The target is a bacterial HEPN domain-containing protein: MRAEAERWFRFAEEDLRVAALVFEEQIYTQTCFHAQQAVEKILKGLLVYQERLPPKTHALLYLWEQLSPNPLSDFKEEISLLNLFYAPTRYPDALPGSLPDGYPSKDIAEKALQWATAIYQRAQEYIKRSAIE

The starting nanobody, numbered sequentially along its chain like the target: QVQLVESGGGLVRTGGSLRLSCAASGSGASLFITKWYRQAPGLQREWIATIYTRGPPDYASSVEGRFTGSRENEETVYLYLNNLEPEDTAVYYCEVLNRYDIRIYWGQGTQVTVSS

A model of the two together, with the target as the first chain:
Amino acid sequence: MRAEAERWFRFAEEDLRVAALVFEEQIYTQTCFHAQQAVEKILKGLLVYQERLPPKTHALLYLWEQLSPNPLSDFKEEISLLNLFYAPTRYPDALPGSLPDGYPSKDIAEKALQWATAIYQRAQEYIKRSAIE
Amino acid sequence: QVQLVESGGGLVRTGGSLRLSCAASGSGASLFITKWYRQAPGLQREWIATIYTRGPPDYASSVEGRFTGSRENEETVYLYLNNLEPEDTAVYYCEVLNRYDIRIYWGQGTQVTVSS
Repeated sequence: MRAEAERWFRFAEEDLRVAALVFEEQIYTQTCFHAQQAVEKILKGLLVYQERLPPKTHALLYLWEQLSPNPLSDFKEEISLLNLFYAPTRYPDALPGSLPDGYPSKDIAEKALQWATAIYQRAQEYIKRSAIE
Repeated sequence: QVQLVESGGGLVRTGGSLRLSCAASGSGASLFITKWYRQAPGLQREWIATIYTRGPPDYASSVEGRFTGSRENEETVYLYLNNLEPEDTAVYYCEVLNRYDIRIYWGQGTQVTVSS
């Protein structure tokens, strides 16, 4: 087990916990932000686990494409949409894309939280299966 | 180690009512977002309701006005099925995002059968 990869996953879990808290407080911009941050850390943790240097990027699909094998191969659309839910026009160093009406709805924030949580769970399952080898 | 159990299904006549339960057990159970789905034989699983810790539930248009969700406590959510129709016959599942471990759990489902 790689301590650096585990640290990435712990920070991702913290982002998910924050996303859940701010979702309950109806702060949907922050829900989407922390959901996206969790997925970025999950992807970087998986790359480190696969003995690769994670690129210095916020582009989730670029990180996702580097995974080989890719335990998240069926999450391409969700990962792409998480970039869109992230509000990049308010953060100069953020990834491209923004929501058409500027602010995420409750429904969008809920999807972001749900997808980020599912991705985290899948990554943990992958790590467990690989550790048996 | 959270486990979810759906219950409260059964056979009812058209126009009847049932109360479904989604109950969690185990250390750290705290239902944060509870979604109800149903699946009729040969069909895809259909989202029908979402119950939150705060604010009103959301419902699919197919059940709005007939189904009511409520949160009983941290470990249990109910779905009240009223004015049931034969088209409501399905296995009903709950899917839960649990607060403390940030994991998604599914129950095994409870059968609802509506006879004419």

All structures and effects on binding described here are computational predictions, not measurements.

The first mutant, F32R, underperforms the starting design by a wide margin in silico. The binder's Phe32, in CDR1, packs against the target's Ala20, Phe23 and Glu24, but with arginine there no reliable complex is predicted. This largely nonpolar patch probably accommodates a long, charged side chain poorly, even with a glutamate nearby.

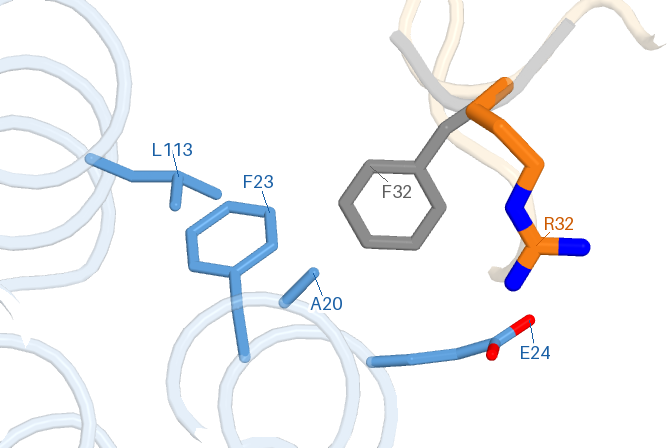
F32R overlaid on the earlier pose near target Ala20, Phe23 and Glu24, with the old side chain gray, the new one orange and target residues blue. Only one of the repeated predictions is pictured each time, with dashes for its possible hydrogen bonds; some don't hold up in repeat predictions, and the text doesn't count them.

F32L with G55S outperforms the starting design in silico. Leu32 keeps the packing on target Ala20 and Glu24, though not on Phe23. In CDR2, where Gly55 had no stable contact, serine hydrogen-bonds to target Gln26 and rests against Lys106. The binder's Thr53 and Leu97 also gain packing on target Glu24 and Gln114, respectively. Either substitution could be responsible, and both are carried forward in the best design so far.

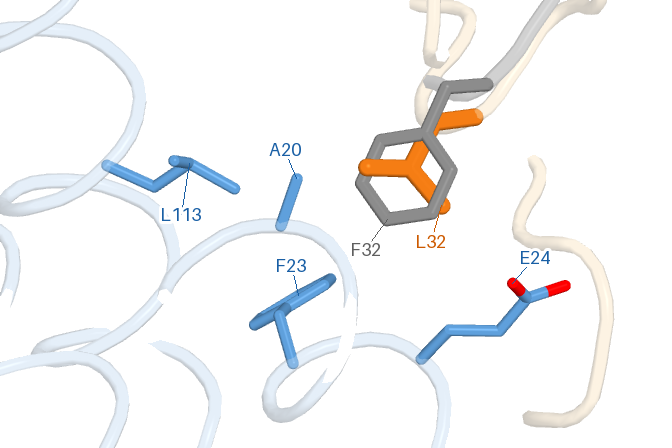
F32L beside target Ala20, Phe23, Glu24 and Leu113.

Combining I33T and I102L gives a mutant that underperforms badly in silico. Ile33 in CDR1 had packed on target Phe23 and Glu110, and Ile102 in CDR3 on Leu16, Arg17 and Thr117. The mutant has no dependable binding pose. Threonine is smaller and more polar than isoleucine, while leucine branches differently, so either could spoil a close fit.

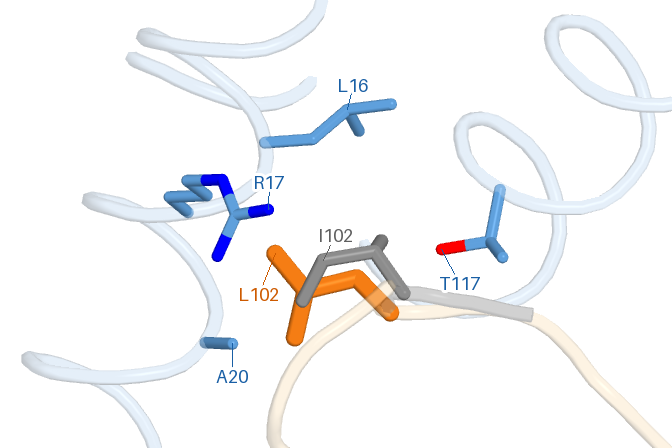
I102L overlaid on the earlier pose near target Leu16, Arg17, Ala20 and Thr117.

Paired with R99H, I33T again underperforms severely in silico. Arg99 in CDR3 had formed a salt bridge with target Glu24, which a shorter, mostly neutral histidine is unlikely to reproduce. The placement of the binder is again uncertain. I33T is common to this mutant and the previous one, which casts suspicion on it without isolating its effect.

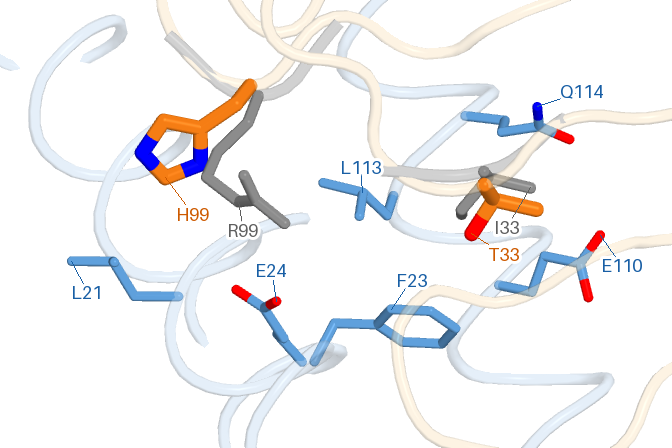
I33T and R99H overlaid on the earlier pose near target Leu21, Phe23, Glu24 and Glu110.

The mutant carrying L32F and I104T falls far below the best design so far in silico. Phe32 recovers its contact with target Phe23. In CDR3, Thr104 keeps the backbone hydrogen bond to target Gln121 but loses the packing of Ile104 on Gln114, Thr117 and Ala118. The bond from binder Ser55 to target Gln26 also disappears, as does the packing of binder Leu97 on Gln114. Reduced nonpolar contact along this helix is a plausible cause, although the reversion at position 32 may contribute.

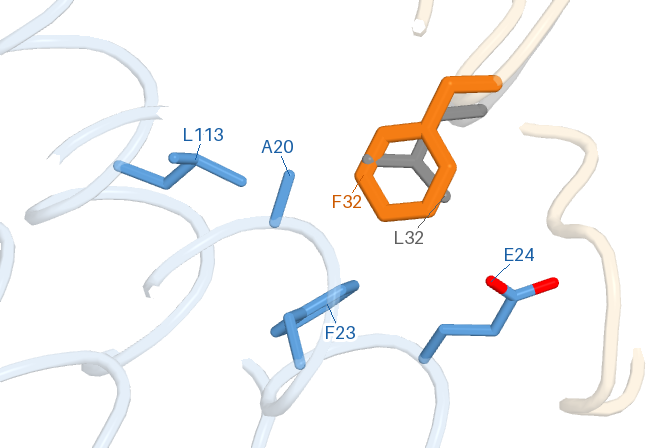
L32F beside target Ala20, Phe23, Glu24 and Leu113.

L32P together with L97I underperforms heavily in silico. Leu32 had lain against target Ala20 and Glu24, and Leu97 in CDR3 against Leu113, Gln114 and Thr117, but the mutant cannot be placed with confidence. Proline restricts the backbone and isoleucine moves bulk closer to it, so either might distort its loop.

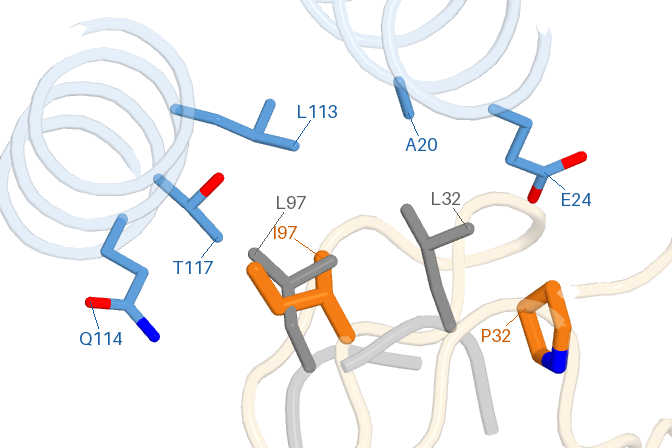
L97I and L32P with target Ala20, Glu24, Leu113, Gln114 and Thr117.

On its own, I102K underperforms by a large margin in silico. The packing of Ile102 on target Leu16, Arg17 and Thr117 gives way to an uncertain pose. Lysine brings a positive charge into a hydrophobic contact next to the target's Arg17, so lost packing and repulsion are both likely explanations.

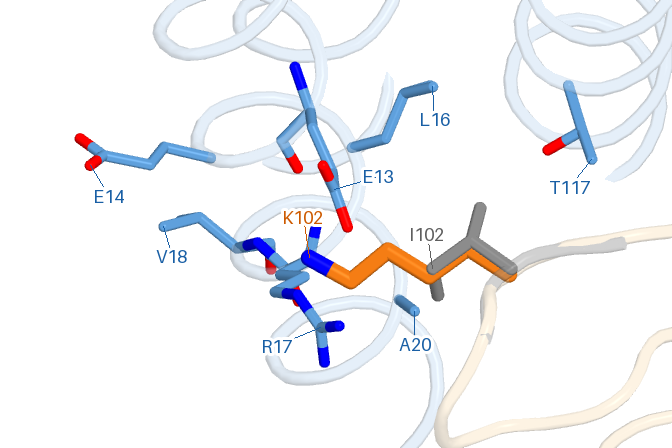
I102K overlaid on the earlier pose near target Glu13, Glu14, Leu16, Arg17 and Thr117.

The CDR3 substitution Y100R outperforms the best design so far in silico and is carried forward. Tyrosine and arginine both make a backbone hydrogen bond to target Arg17, so the contacts do not explain the gain. Unlike position 102, this position accepts a positive charge, perhaps because its side chain does no steady packing.

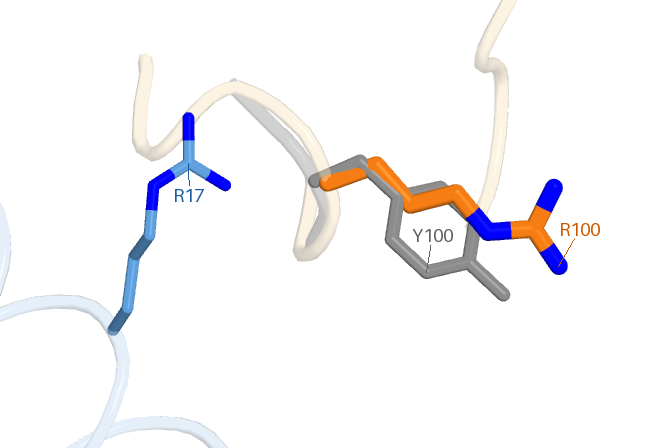
Y100R beside target Arg17.

With L32F and S55W, the mutant underperforms sharply in silico and has no well-defined pose. Leu32 had packed on target Ala20 and Glu24, while Ser55 had bonded to Gln26 and touched Lys106. Tryptophan may be too bulky for the serine's polar site, but the accompanying reversion prevents a firm assignment.

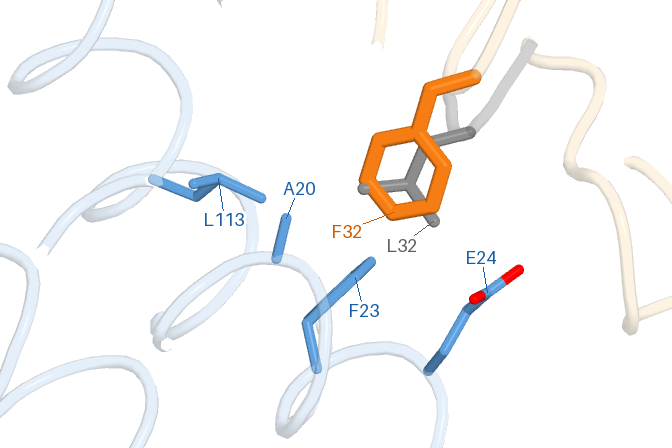
L32F with target Ala20, Phe23, Glu24 and Leu113.

S30N plus L31F outperforms in silico, and the pair joins the best design so far. Neither CDR1 position touches the target consistently, before or after. Elsewhere, the binder's Ile104 gains packing on target Gln114 while its Lys35 loses it. These small shifts do not account for the improvement, which may reflect an indirect effect of either substitution on loop shape.

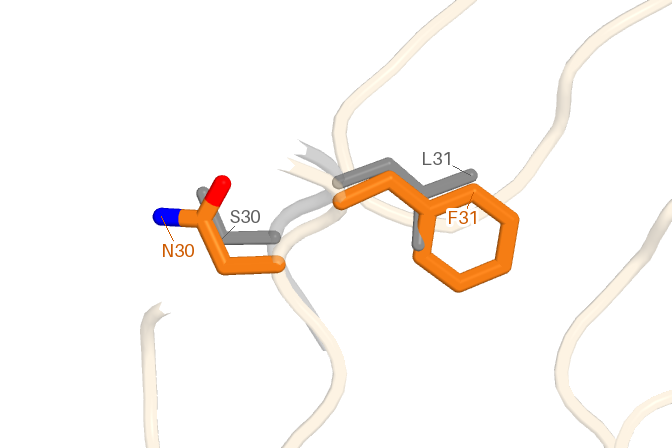
S30N and L31F, with no target residue close enough to be drawn.

A mutant combining L32F and Y52K underperforms drastically in silico, with no trustworthy pose. By this stage Leu32 reaches target Phe23 as well as Ala20 and Glu24. Tyr52 in CDR2 had packed on target Phe23, Lys106 and Glu110 and hydrogen-bonded to Glu110. Lysine could in principle pair with that glutamate, but it lacks the ring and would place a like charge near Lys106. The share due to L32F is again unknown.

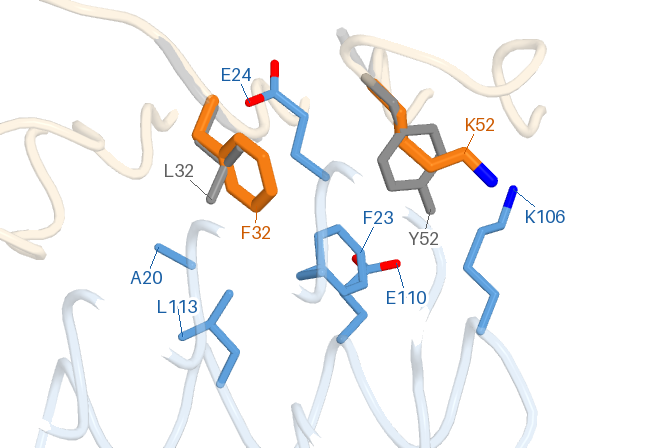
L32F and Y52K overlaid on the earlier pose near target Ala20, Phe23, Glu24, Lys106 and Glu110.

R103W performs about as well as the best design so far in silico and is not kept. Arg103 in CDR3 packs on target Gln121, and tryptophan extends that contact to Tyr120 and Gln124. The position seems to tolerate quite different large side chains, but broader contact brings no clear predicted benefit.

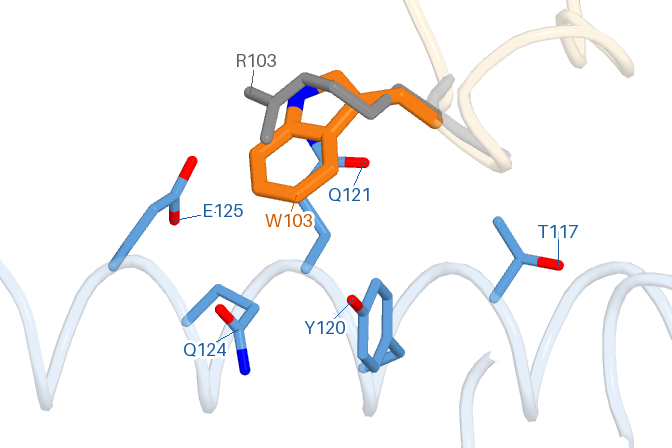
R103W beside target Tyr120, Gln121 and Gln124.

The single substitution E95L underperforms in silico. Glu95 in CDR3 hydrogen-bonds to target Gln114, which leucine only grazes. The binder's Tyr52 also loses packing on target Glu110, and its Leu97 on Gln114. In exchange, binder Lys35 bonds to Gln114, binder Arg54 forms a salt bridge with target Glu24, and binder Asp58 no longer sits near the like charge of Glu110. These gains apparently do not offset the losses, suggesting that position 95 benefits from a polar partner for Gln114.

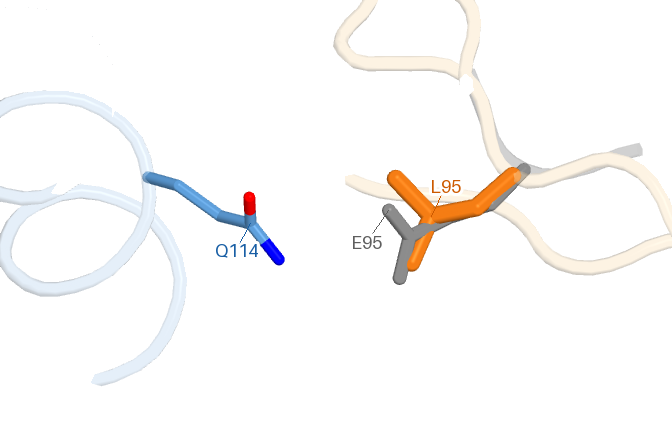
E95L beside target Gln114.

In CDR2, T50S with S55N is roughly level with the best design so far in silico, and neither is retained. Threonine and serine at position 50 both make only marginal contact with target Glu110. Asn55 preserves the hydrogen bond to target Gln26, adds one to Tyr28, and packs on Gln26 and Lys106. A modest polar side chain seems to suit this target loop, though the added contacts give the pair no net advantage.

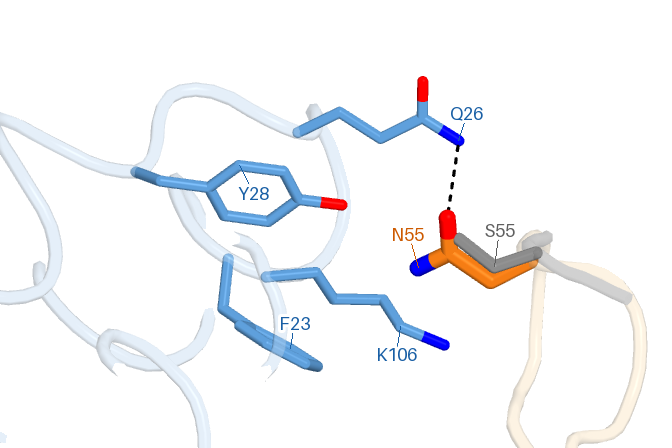
S55N beside target Phe23, Gln26, Tyr28 and Lys106.

The T53F and L97M mutant underperforms by a wide margin in silico. Phe53 in CDR2 still packs on target Glu24 but lacks the hydroxyl of threonine and loses the hydrogen bond, while the neighboring Arg54 stops packing on that glutamate. Met97 retains target Leu113 and Gln114 but loses Thr117. Either the missing polar bond or the looser packing could explain the drop.

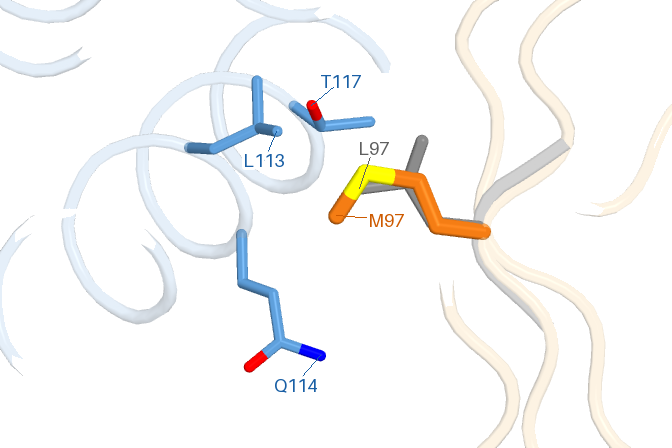
L97M beside target Leu113, Gln114 and Thr117.

Y52I combined with R99Y also underperforms greatly in silico. Ile52 still packs on target Phe23 and Lys106 but loses both packing and hydrogen bonding with Glu110. Tyr99 trades the salt bridge to target Glu24 for packing on Ala20 and Leu21, and binder Thr53 loses its bond to Glu24 too. The binder's Arg54 and Pro56 gain backbone hydrogen bonds to target Gln26 and Lys106, respectively, and its Asp58 is no longer close to Glu110. The result suggests that these changes cannot replace the polar contacts with the two glutamates.

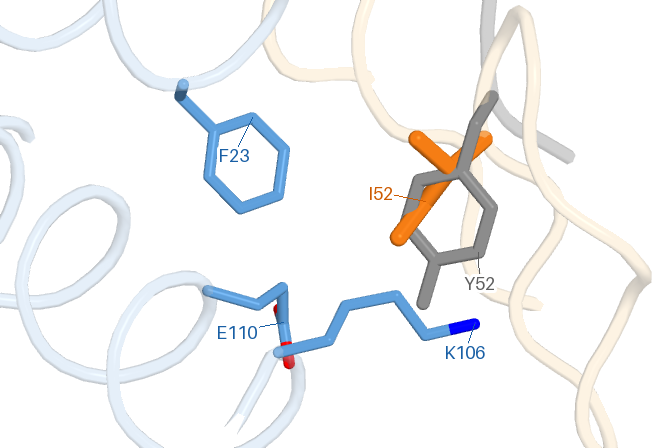
Y52I beside target Phe23, Lys106 and Glu110.

The best design overall carries S30N, L31F, F32L, G55S and Y100R. It far outperforms the starting design in silico, and its interface is predicted with confidence.

Its sequence is: QVQLVESGGGLVRTGGSLRLSCAASGSGANFLITKWYRQAPGLQREWIATIYTRSPPDYASSVEGRFTGSRENEETVYLYLNNLEPEDTAVYYCEVLNRRDIRIYWGQGTQVTVSS

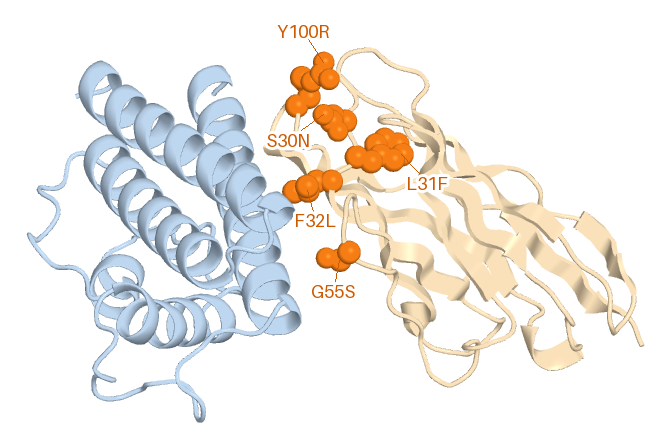
The final complex, with the target pale blue, the binder pale orange and side chains that differ from the start as orange spheres.

For this target, the predictions favor a binder that lays hydrophobic side chains across its helices. Leu32 and Ile33 cover the area around target Phe23, Ile102 meets Leu16 and Arg17, and Leu97 and Ile104 follow the stretch from Leu113 to Ala118. Polar partners complete the interface: Thr53 and Arg99 for target Glu24, Arg54 for Glu25, Lys35 and the aromatic Tyr52 for Glu110, Glu95 for Gln114, and serine or asparagine at position 55 for Gln26. The binder's Arg100 and Ile104 add backbone hydrogen bonds to target Arg17 and Gln121. Position 103 is permissive, and positions without steady side-chain contacts (30, 31 and 100) offer room for predicted gains.

The clearest things to avoid are a positive charge at binder position 32 or 102 and a nonpolar replacement for Glu95. The predictions also disfavor shrinking or reshaping the packing residues, adding great bulk at position 55, and giving up bonds to target Glu24 or Glu110, although that evidence comes from paired substitutions.